The starting design is a 94-residue helical minibinder modelled against FabZ, a bacterial 3-hydroxyacyl-[acyl-carrier-protein] dehydratase.

Target sequence: MDISEIMAMLPHRYPFLMIDRVLELTPGQRVVALKNVTINEPHFTGHFPGQPVMPGVLVVEAIAQACGVMAMSAHPSFKERPLFLLGLDGIRFRQPIRPGDQLRITVVKASERRGIWFFEADVTVDGKTVVEGKVMATVIVDKPGSTP

Starting design: SDYSEEEIDRMLEIIPGQIKIYRKGEKYLKSKGESDKKELKDMASDFRKLAKKNKDLKKLYLLAAKLLDLGIENGNETYFLEAASAAFFIEYHQ

The predicted pose of the binder on its target:
């Protein structure tokens, strides 16, 4: 799945669209997404001068976008719908992420309970885990400003 | 999942109210109307007032208010979605 296909599925755009490619996809079950971390990303202007480190909140955003691709591929009516982040559990930032790193983001659906999705995430750089944990989210399907 | 049925019930009760924040932001982005903008600005002001009254949740209230301002300034719905998520965390932890 290339960037054009991702943009057809997710509502996110520059500078918040984080994932560059989907490497593996089992709809509603598992996804592997790719994020190239580059020196030219806007968040490096202030984080931190002389020592660029990707903010942990943006890594979590990248994970959430991978979750969105997995859920939306299984439910086409969810396409271009926002993924509403409800919680993070056991999120551990094991290594700093810097320009030049390629994030391999693996997300597995652990369960779904009454429209709430529970995901397990593992992010690797060069085969080593840099971020791991659990993500809880729901897809916003009702849009009151839309015509029936 | 590690969550009890009671915790799921509570989340489901809170979610609709916080999604309204996102929906109001989305409405503003479509209309660009002063009334819709004022509604978001008033919400940010209310969050800032609540931040002064609640020291335990002060940072979350200020974050929600800042995200609303950024959504207006940048014309980007993702900030309103993050504001809604911050508001969910505030309500869930009260």
């Amino acid at each position: 799945m290339d960037i054009s296909e991702i943009m057809a599925m997710l509502p996110h755009r520059y500078p918040f669209l984080m994932i560059d490619r989907v490497l593996e996809l089992t709809p509603g079950q598992r996804v592997v997404a790719l994020k190239n971390v580059t020196i030219n990303e806007p968040h490096f202007t202030g984080h931190f001068p002389g020592q660029p480190v990707m903010p942990g909140v943006l890594v979590v955003e990248a994970i959430a976008q991978a979750c969105g691709v997995m859920a939306m591929s299984a439910h086409p009516s969810f396409k271009e719908r926002p993924l509403f982040l409800l919680g993070l559990d056991g999120i551990r930032f094991r290594q700093p992420i810097r320009p030049g790193d390629q994030l391999r983001i693996t997300v597995v659906k652990a369960s779904e309970r009454r429209g709430i999705w529970f995901f397990e995430a593992d992010v690797t750089v060069d085969g080593k885990t840099v971020v791991e944990g659990k993500v809880m989210a729901t897809v916003i399907v009702d849009k009151p400003g839309s015509t029936p | 999942s590690d969550y009890s049925e009671e915790e799921i019930d509570r989340m489901l009760e809170i979610i609709p109210g916080q999604i309204k924040i996102y929906r109001k932001g989305e409405k503003y982005l479509k209309s660009k109307g002063e009334s819709d903008k004022k509604e978001l600005k008033d919400m940010a002001s209310d969050f800032r007032k609540l931040a002064k009254k609640n020291k335990d949740l002060k940072k979350l209230y200020l974050l929600a208010a800042k995200l609303l301002d950024l959504g207006i300034e940048n014309g980007n719905e993702t900030y309103f979605l993050e504001a809604a998520s911050a508001a969910f965390f505030i309500e869930y932890h009260q």

The binder's helix 1 lies across target strand residues F84, L86, I116, F118 and I140, and its acidic end pairs with target R113 and R114. Helix 4 covers target F16, P82, F84 and L86. All structures and all shifts in binding described here are computed, and none has been checked by experiment. Each step modifies the best design so far, called the reference, and is compared with it.

The first step, S85V, replaces a helix 4 serine that hydrogen-bonds to the backbone of target L85. It is predicted to weaken binding and is discarded. The variant cannot be placed reliably on the target, possibly because valine leaves a polar backbone group without a partner.

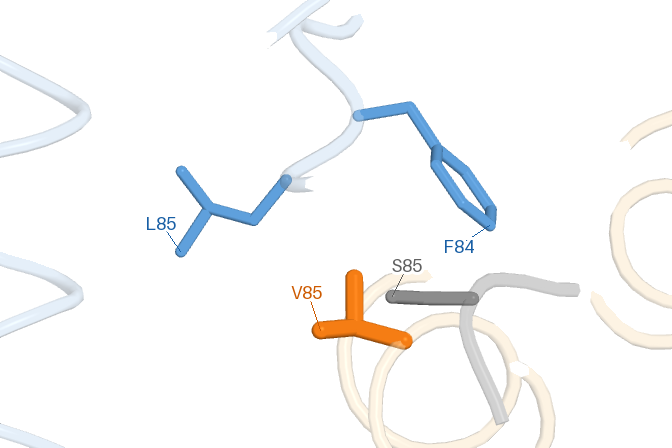
S85V is shown near target F84 and L85, with the old side chain gray, the new one orange and target residues blue. In every panel, a dashed line is a polar contact in that particular model; only those that persist from model to model count as bonds in the text.

L12D changes a helix 1 leucine that rests against target R114 and I116. The variant ranks lower, so leucine stays. No dependable binding mode emerges. Aspartate could in principle pair with the arginine, but placing a charge against I116 probably costs more than that would return.

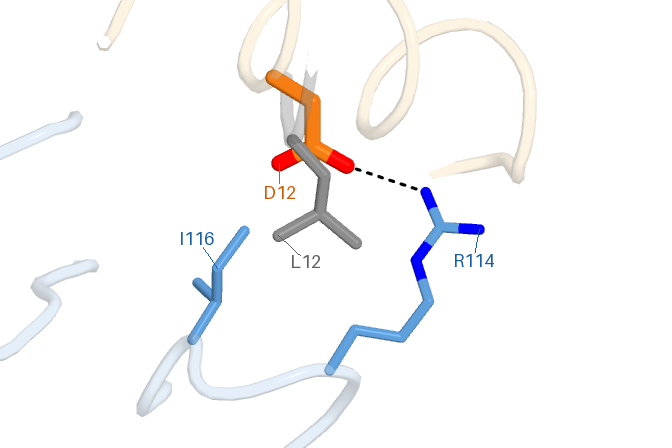
L12D is shown with target R114 and I116.

K30D reverses the charge of a helix 1 residue that has no lasting contact with FabZ. The change is predicted to be harmless but brings no gain, and it is not kept. Aspartate makes no lasting contact either, which likely explains the indifference.

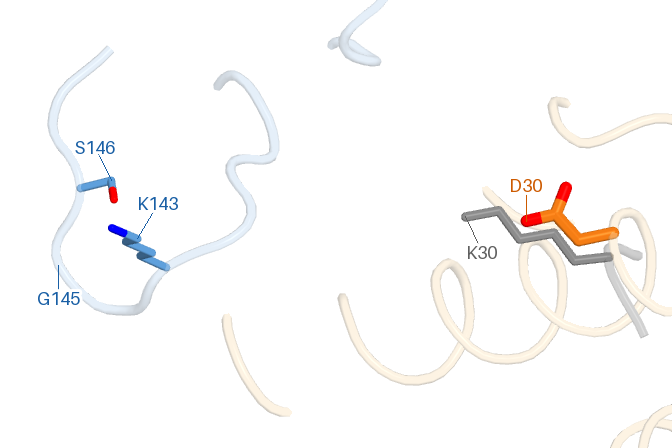
K30D is shown with target K143, G145 and S146.

Also in helix 1, R23H replaces an arginine that only grazes target D142. Predicted binding is about the same, and the reference stands. Histidine brushes target I140, D142 and K143, contacts that seem too light to matter.

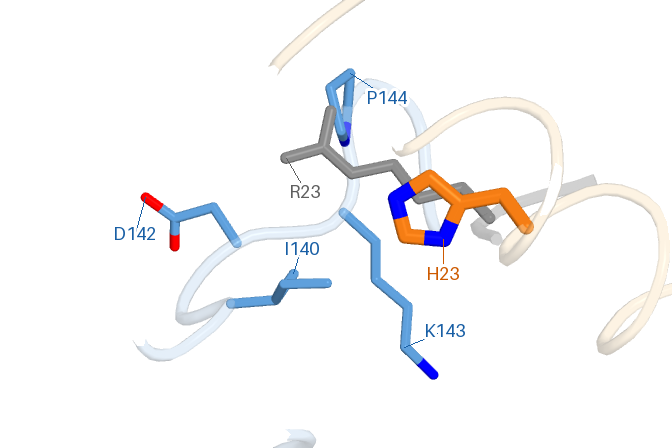
R23H is shown with target I140, D142, K143 and P144.

The next step combines S1L, K30Y and F88Y. Binder S1 hydrogen-bonds to target R113 and touches F118, binder K30 has no regular partner, and binder F88 lies against target L86. The combination is predicted to bind far worse and is dropped. Its placement is uncertain. The lost serine hydroxyl or a newly buried one at position 88 could be responsible, but the effects cannot be separated.

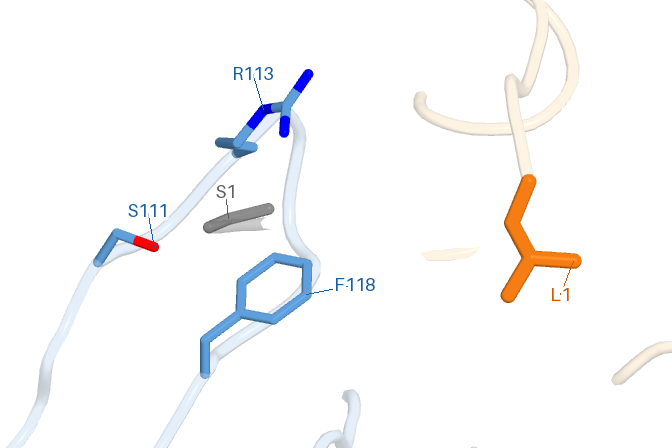
S1L is shown near target S111, R113 and F118, with the variant laid onto the earlier design's pose.

Y3V shortens a binder loop residue that contacts target F118 and M136 and shares a backbone hydrogen bond with R113. The ranking is essentially unchanged, and tyrosine is retained. Valine keeps the backbone bond and the F118 contact but loses M136, while binder S1 settles against R113. In this pose the ring appears dispensable.

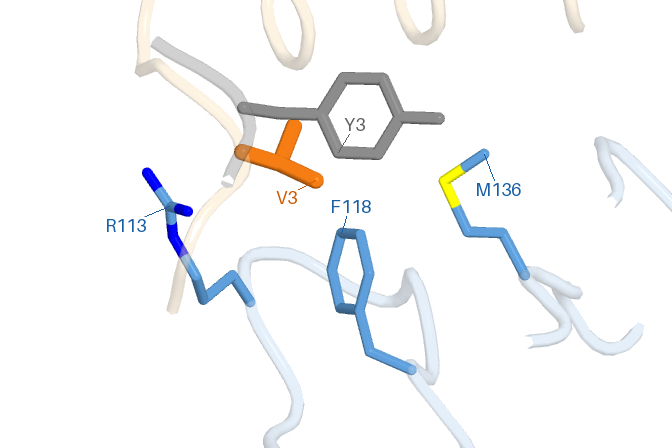
Y3V is shown with target R113, F118 and M136.

S85T adds a methyl group to the serine bonded to the backbone of target L85. It is predicted to strengthen binding and gives a new reference. Threonine itself only skims target E61 and L85, but the whole binder shifts. Binder Y3 now hydrogen-bonds to target D89, binder Q18 bonds to the L85 backbone, and binder M11 reaches target F118, while some other helix 1 contacts lapse. The gain plausibly comes from this reseating. Since the similarly shaped valine ranks lower, the hydroxyl seems important.

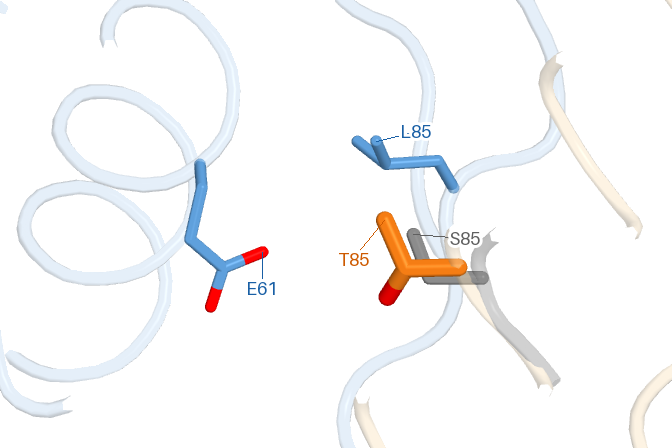
S85T is shown near target E61 and L85, with the old binder laid onto the new pose.

Y3L replaces the tyrosine that now bonds to target D89 as well as contacting R113 and F118. This variant is predicted to bind worse and is set aside. Leucine holds R113 and F118 and reaches target M136, but the D89 bond disappears, as does the bond from binder Q18 to target L85. The earlier tolerance of valine probably reflects a pose in which there is no D89 bond to lose.

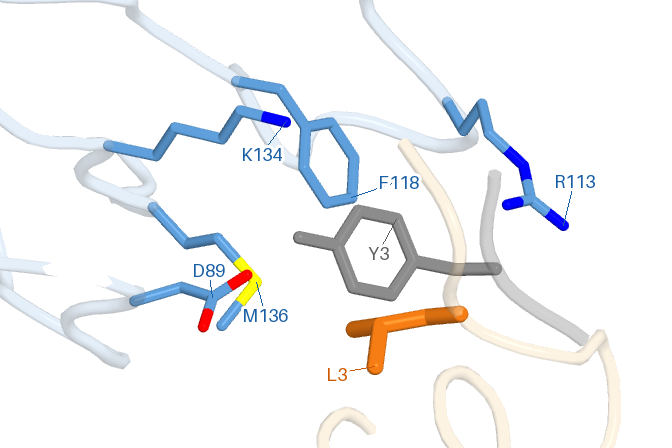
Y3L is shown with target D89, R113, F118, K134 and M136.

I8F, I15L and A84P are made together. Binder I8 sits among target R113, R114, I116 and F118, binder I15 meets target L86 and T138, and binder A84 faces target F84. The set ranks higher, and all three changes enter the reference. Phenylalanine and proline keep their predecessors' partners, while leucine adds target F84 and I140. Binder I14 and L81 also gain contacts with target L86 and P11, respectively. Fuller nonpolar packing is a likely reason, though no single change can be credited.

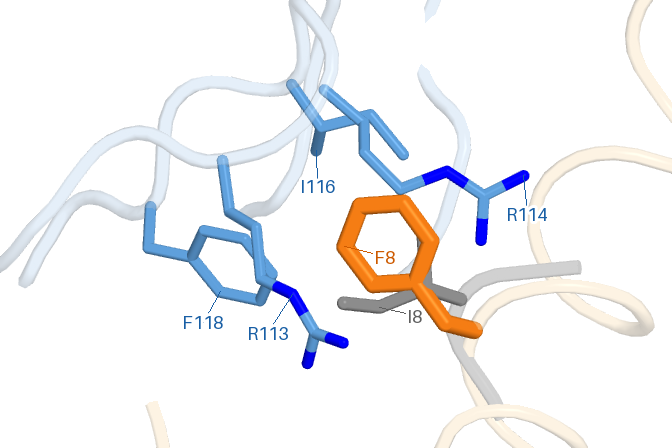
I8F is shown with target R113, R114, I116 and F118.

Y92A truncates a helix 4 tyrosine that leans on target L88 and hydrogen-bonds to its backbone. The change is predicted to be harmful and is not adopted. Alanine has no persistent target contact, and a new salt bridge between binder R23 and target D142 apparently fails to compensate.

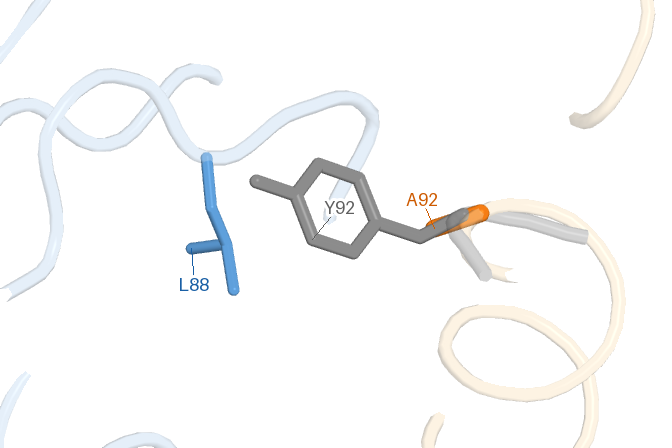
Y92A is shown with target L88.

Q18D alters the helix 1 glutamine that lies on target F84 and bonds to the L85 backbone. It is predicted to weaken binding greatly, so glutamine remains. The model finds no convincing arrangement for the complex. Aspartate is shorter and lacks a side-chain hydrogen-bond donor, so it probably loses the bond while putting a charge beside an aromatic ring.

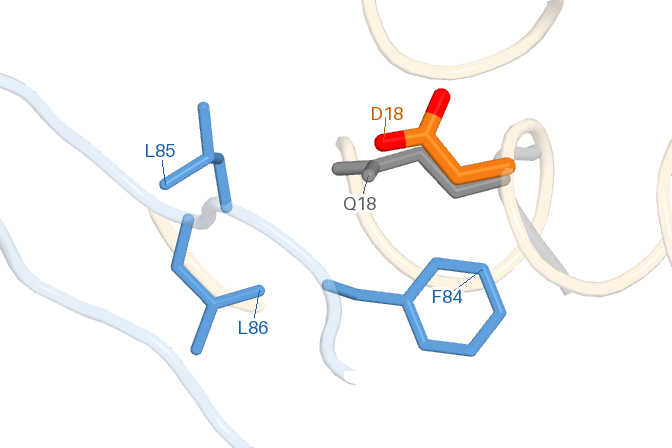
Q18D is shown with target F84, L85 and L86.

One helical turn along, Y22L replaces a tyrosine that covers target P82 and F84. The result ranks far lower and is rejected. Its position on FabZ is poorly defined. Hydrophobicity alone seems insufficient here, and the patch may need the reach and flat face of a ring.

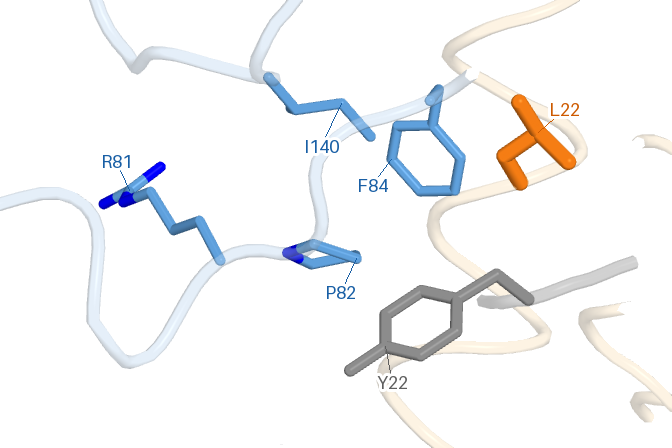
Y22L is shown with target R81, P82, F84 and I140.

P84L enlarges the binder proline that sits against target F84. The variant is predicted to bind far worse, and proline stays. Despite its size, leucine makes only glancing contact with target P82 and F84. Alanine and proline both fit here, which suggests a space suited to a compact residue.

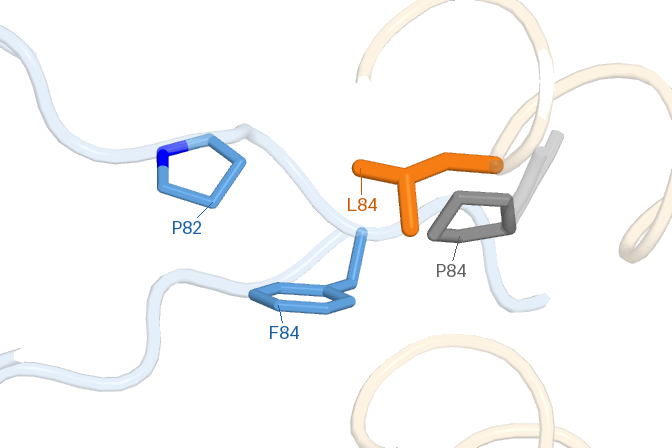
Binder P84L is shown with target P82 and F84.

In helix 3, L60A trims a leucine that has only marginal contact with target V57. The change is predicted to be very harmful and is discarded. Alanine has no stable target partner, and contacts in and around helix 4 rearrange. Some form, but binder L81 loses target P11, and binder F88 loses target L85 and L86. The direct contact does not explain so large an effect, and the leucine may instead brace helix 4 from within the binder.

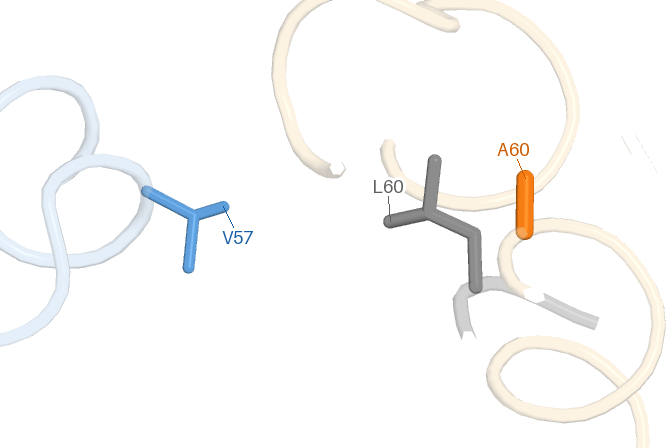
L60A is shown with target V57.

E82S replaces a helix 4 glutamate that presses against target F16 and the like-charged E61. This design ranks far lower, leaving the reference unchanged. Serine retains only F16, while binder L60 makes firmer contact with target V57. Any relief from charge repulsion appears to be outweighed by the loss of side-chain bulk.

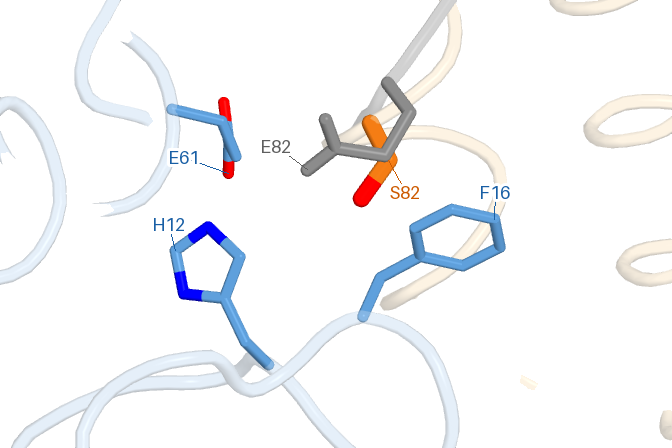
E82S is shown with target H12, F16 and E61.

Another step joins F8Y, E82D and F89N. Binder F8 contacts target R113, R114, I116 and F118, binder E82 meets target F16 and E61, and binder F89 nestles against target V57, V60 and L88. Together the changes are predicted to weaken binding sharply, and none is kept. No trustworthy pose results. Asparagine on a nonpolar patch and a shorter acid beside E61 are both plausible causes, but neither is tested alone.

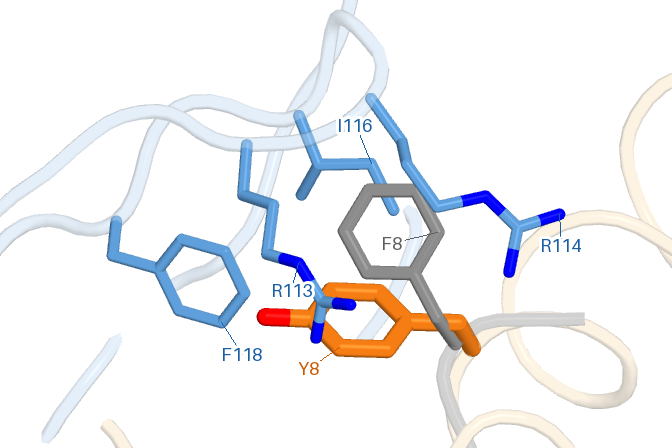
F8Y is shown with target R113, R114, I116 and F118.

E82F puts an aromatic ring in place of the glutamate next to target F16 and E61. It is predicted to be helpful, and the variant becomes the reference. Phenylalanine keeps both partners and adds target V57 and L58. It likely benefits from removing the repulsion while filling a largely nonpolar space, whereas serine removes the charge and leaves the space empty.

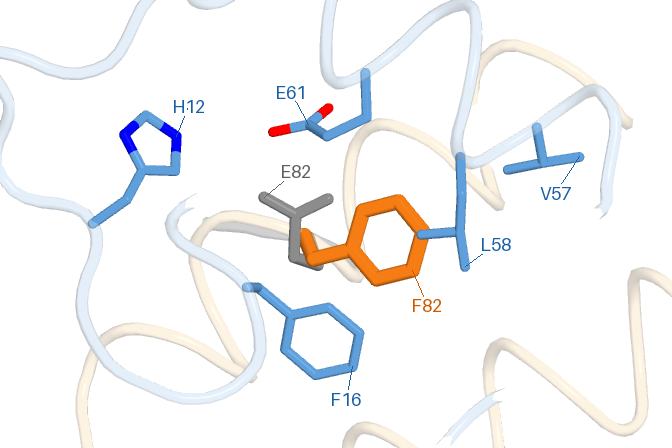
E82F is shown with target H12, F16, V57, L58 and E61.

The best design overall carries I8F, I15L, E82F, A84P and S85T. It is predicted to bind far better than the starting design, and its interface is modelled with confidence.

Final design: SDYSEEEFDRMLEILPGQIKIYRKGEKYLKSKGESDKKELKDMASDFRKLAKKNKDLKKLYLLAAKLLDLGIENGNETYFLFAPTAAFFIEYHQ

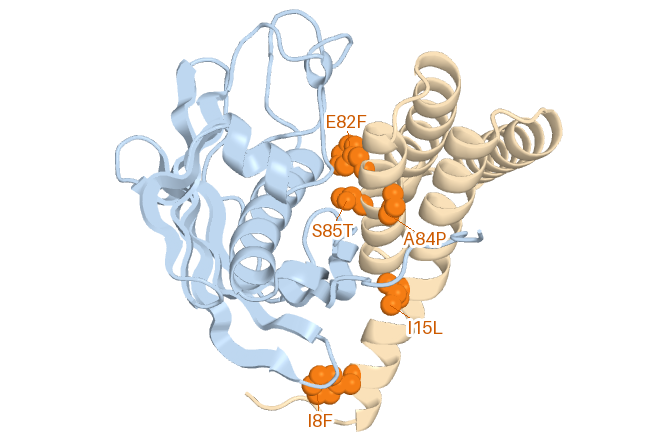
The final complex is shown with the target pale blue, the binder pale orange and the side chains that differ from the start as orange spheres.

Against FabZ, the predictions favor a broad nonpolar face on two helices, positioned by hydrogen bonds. On binder helix 1, F8, M11 and L12 cover the region around target I116, while L15, I19 and an aromatic residue at 22 surround target F84. On helix 4, they favor large nonpolar rings at 82, 88 and 89, facing target F16, V57 and the strand from L85 to L88, together with a compact residue at 84 and tyrosine at 92. The preferences at 8, 15, 88 and 89 are less certain because they rest on combined changes, and 11 and 19 are untested.

The favored polar groups on the binder each have a partner: Y3 with target D89, Q18 with the target L85 backbone, and T85, in the final model, with target E61. Binder E5 and D9 form salt bridges to the target's arginines but are never varied. The predictions argue against aspartate at 12 or 18, losing the hydroxyl at 85, adding bulk at 84, and shrinking 22, 82 or 92. They also favor keeping L60, which seems to support the interface while hardly meeting the target.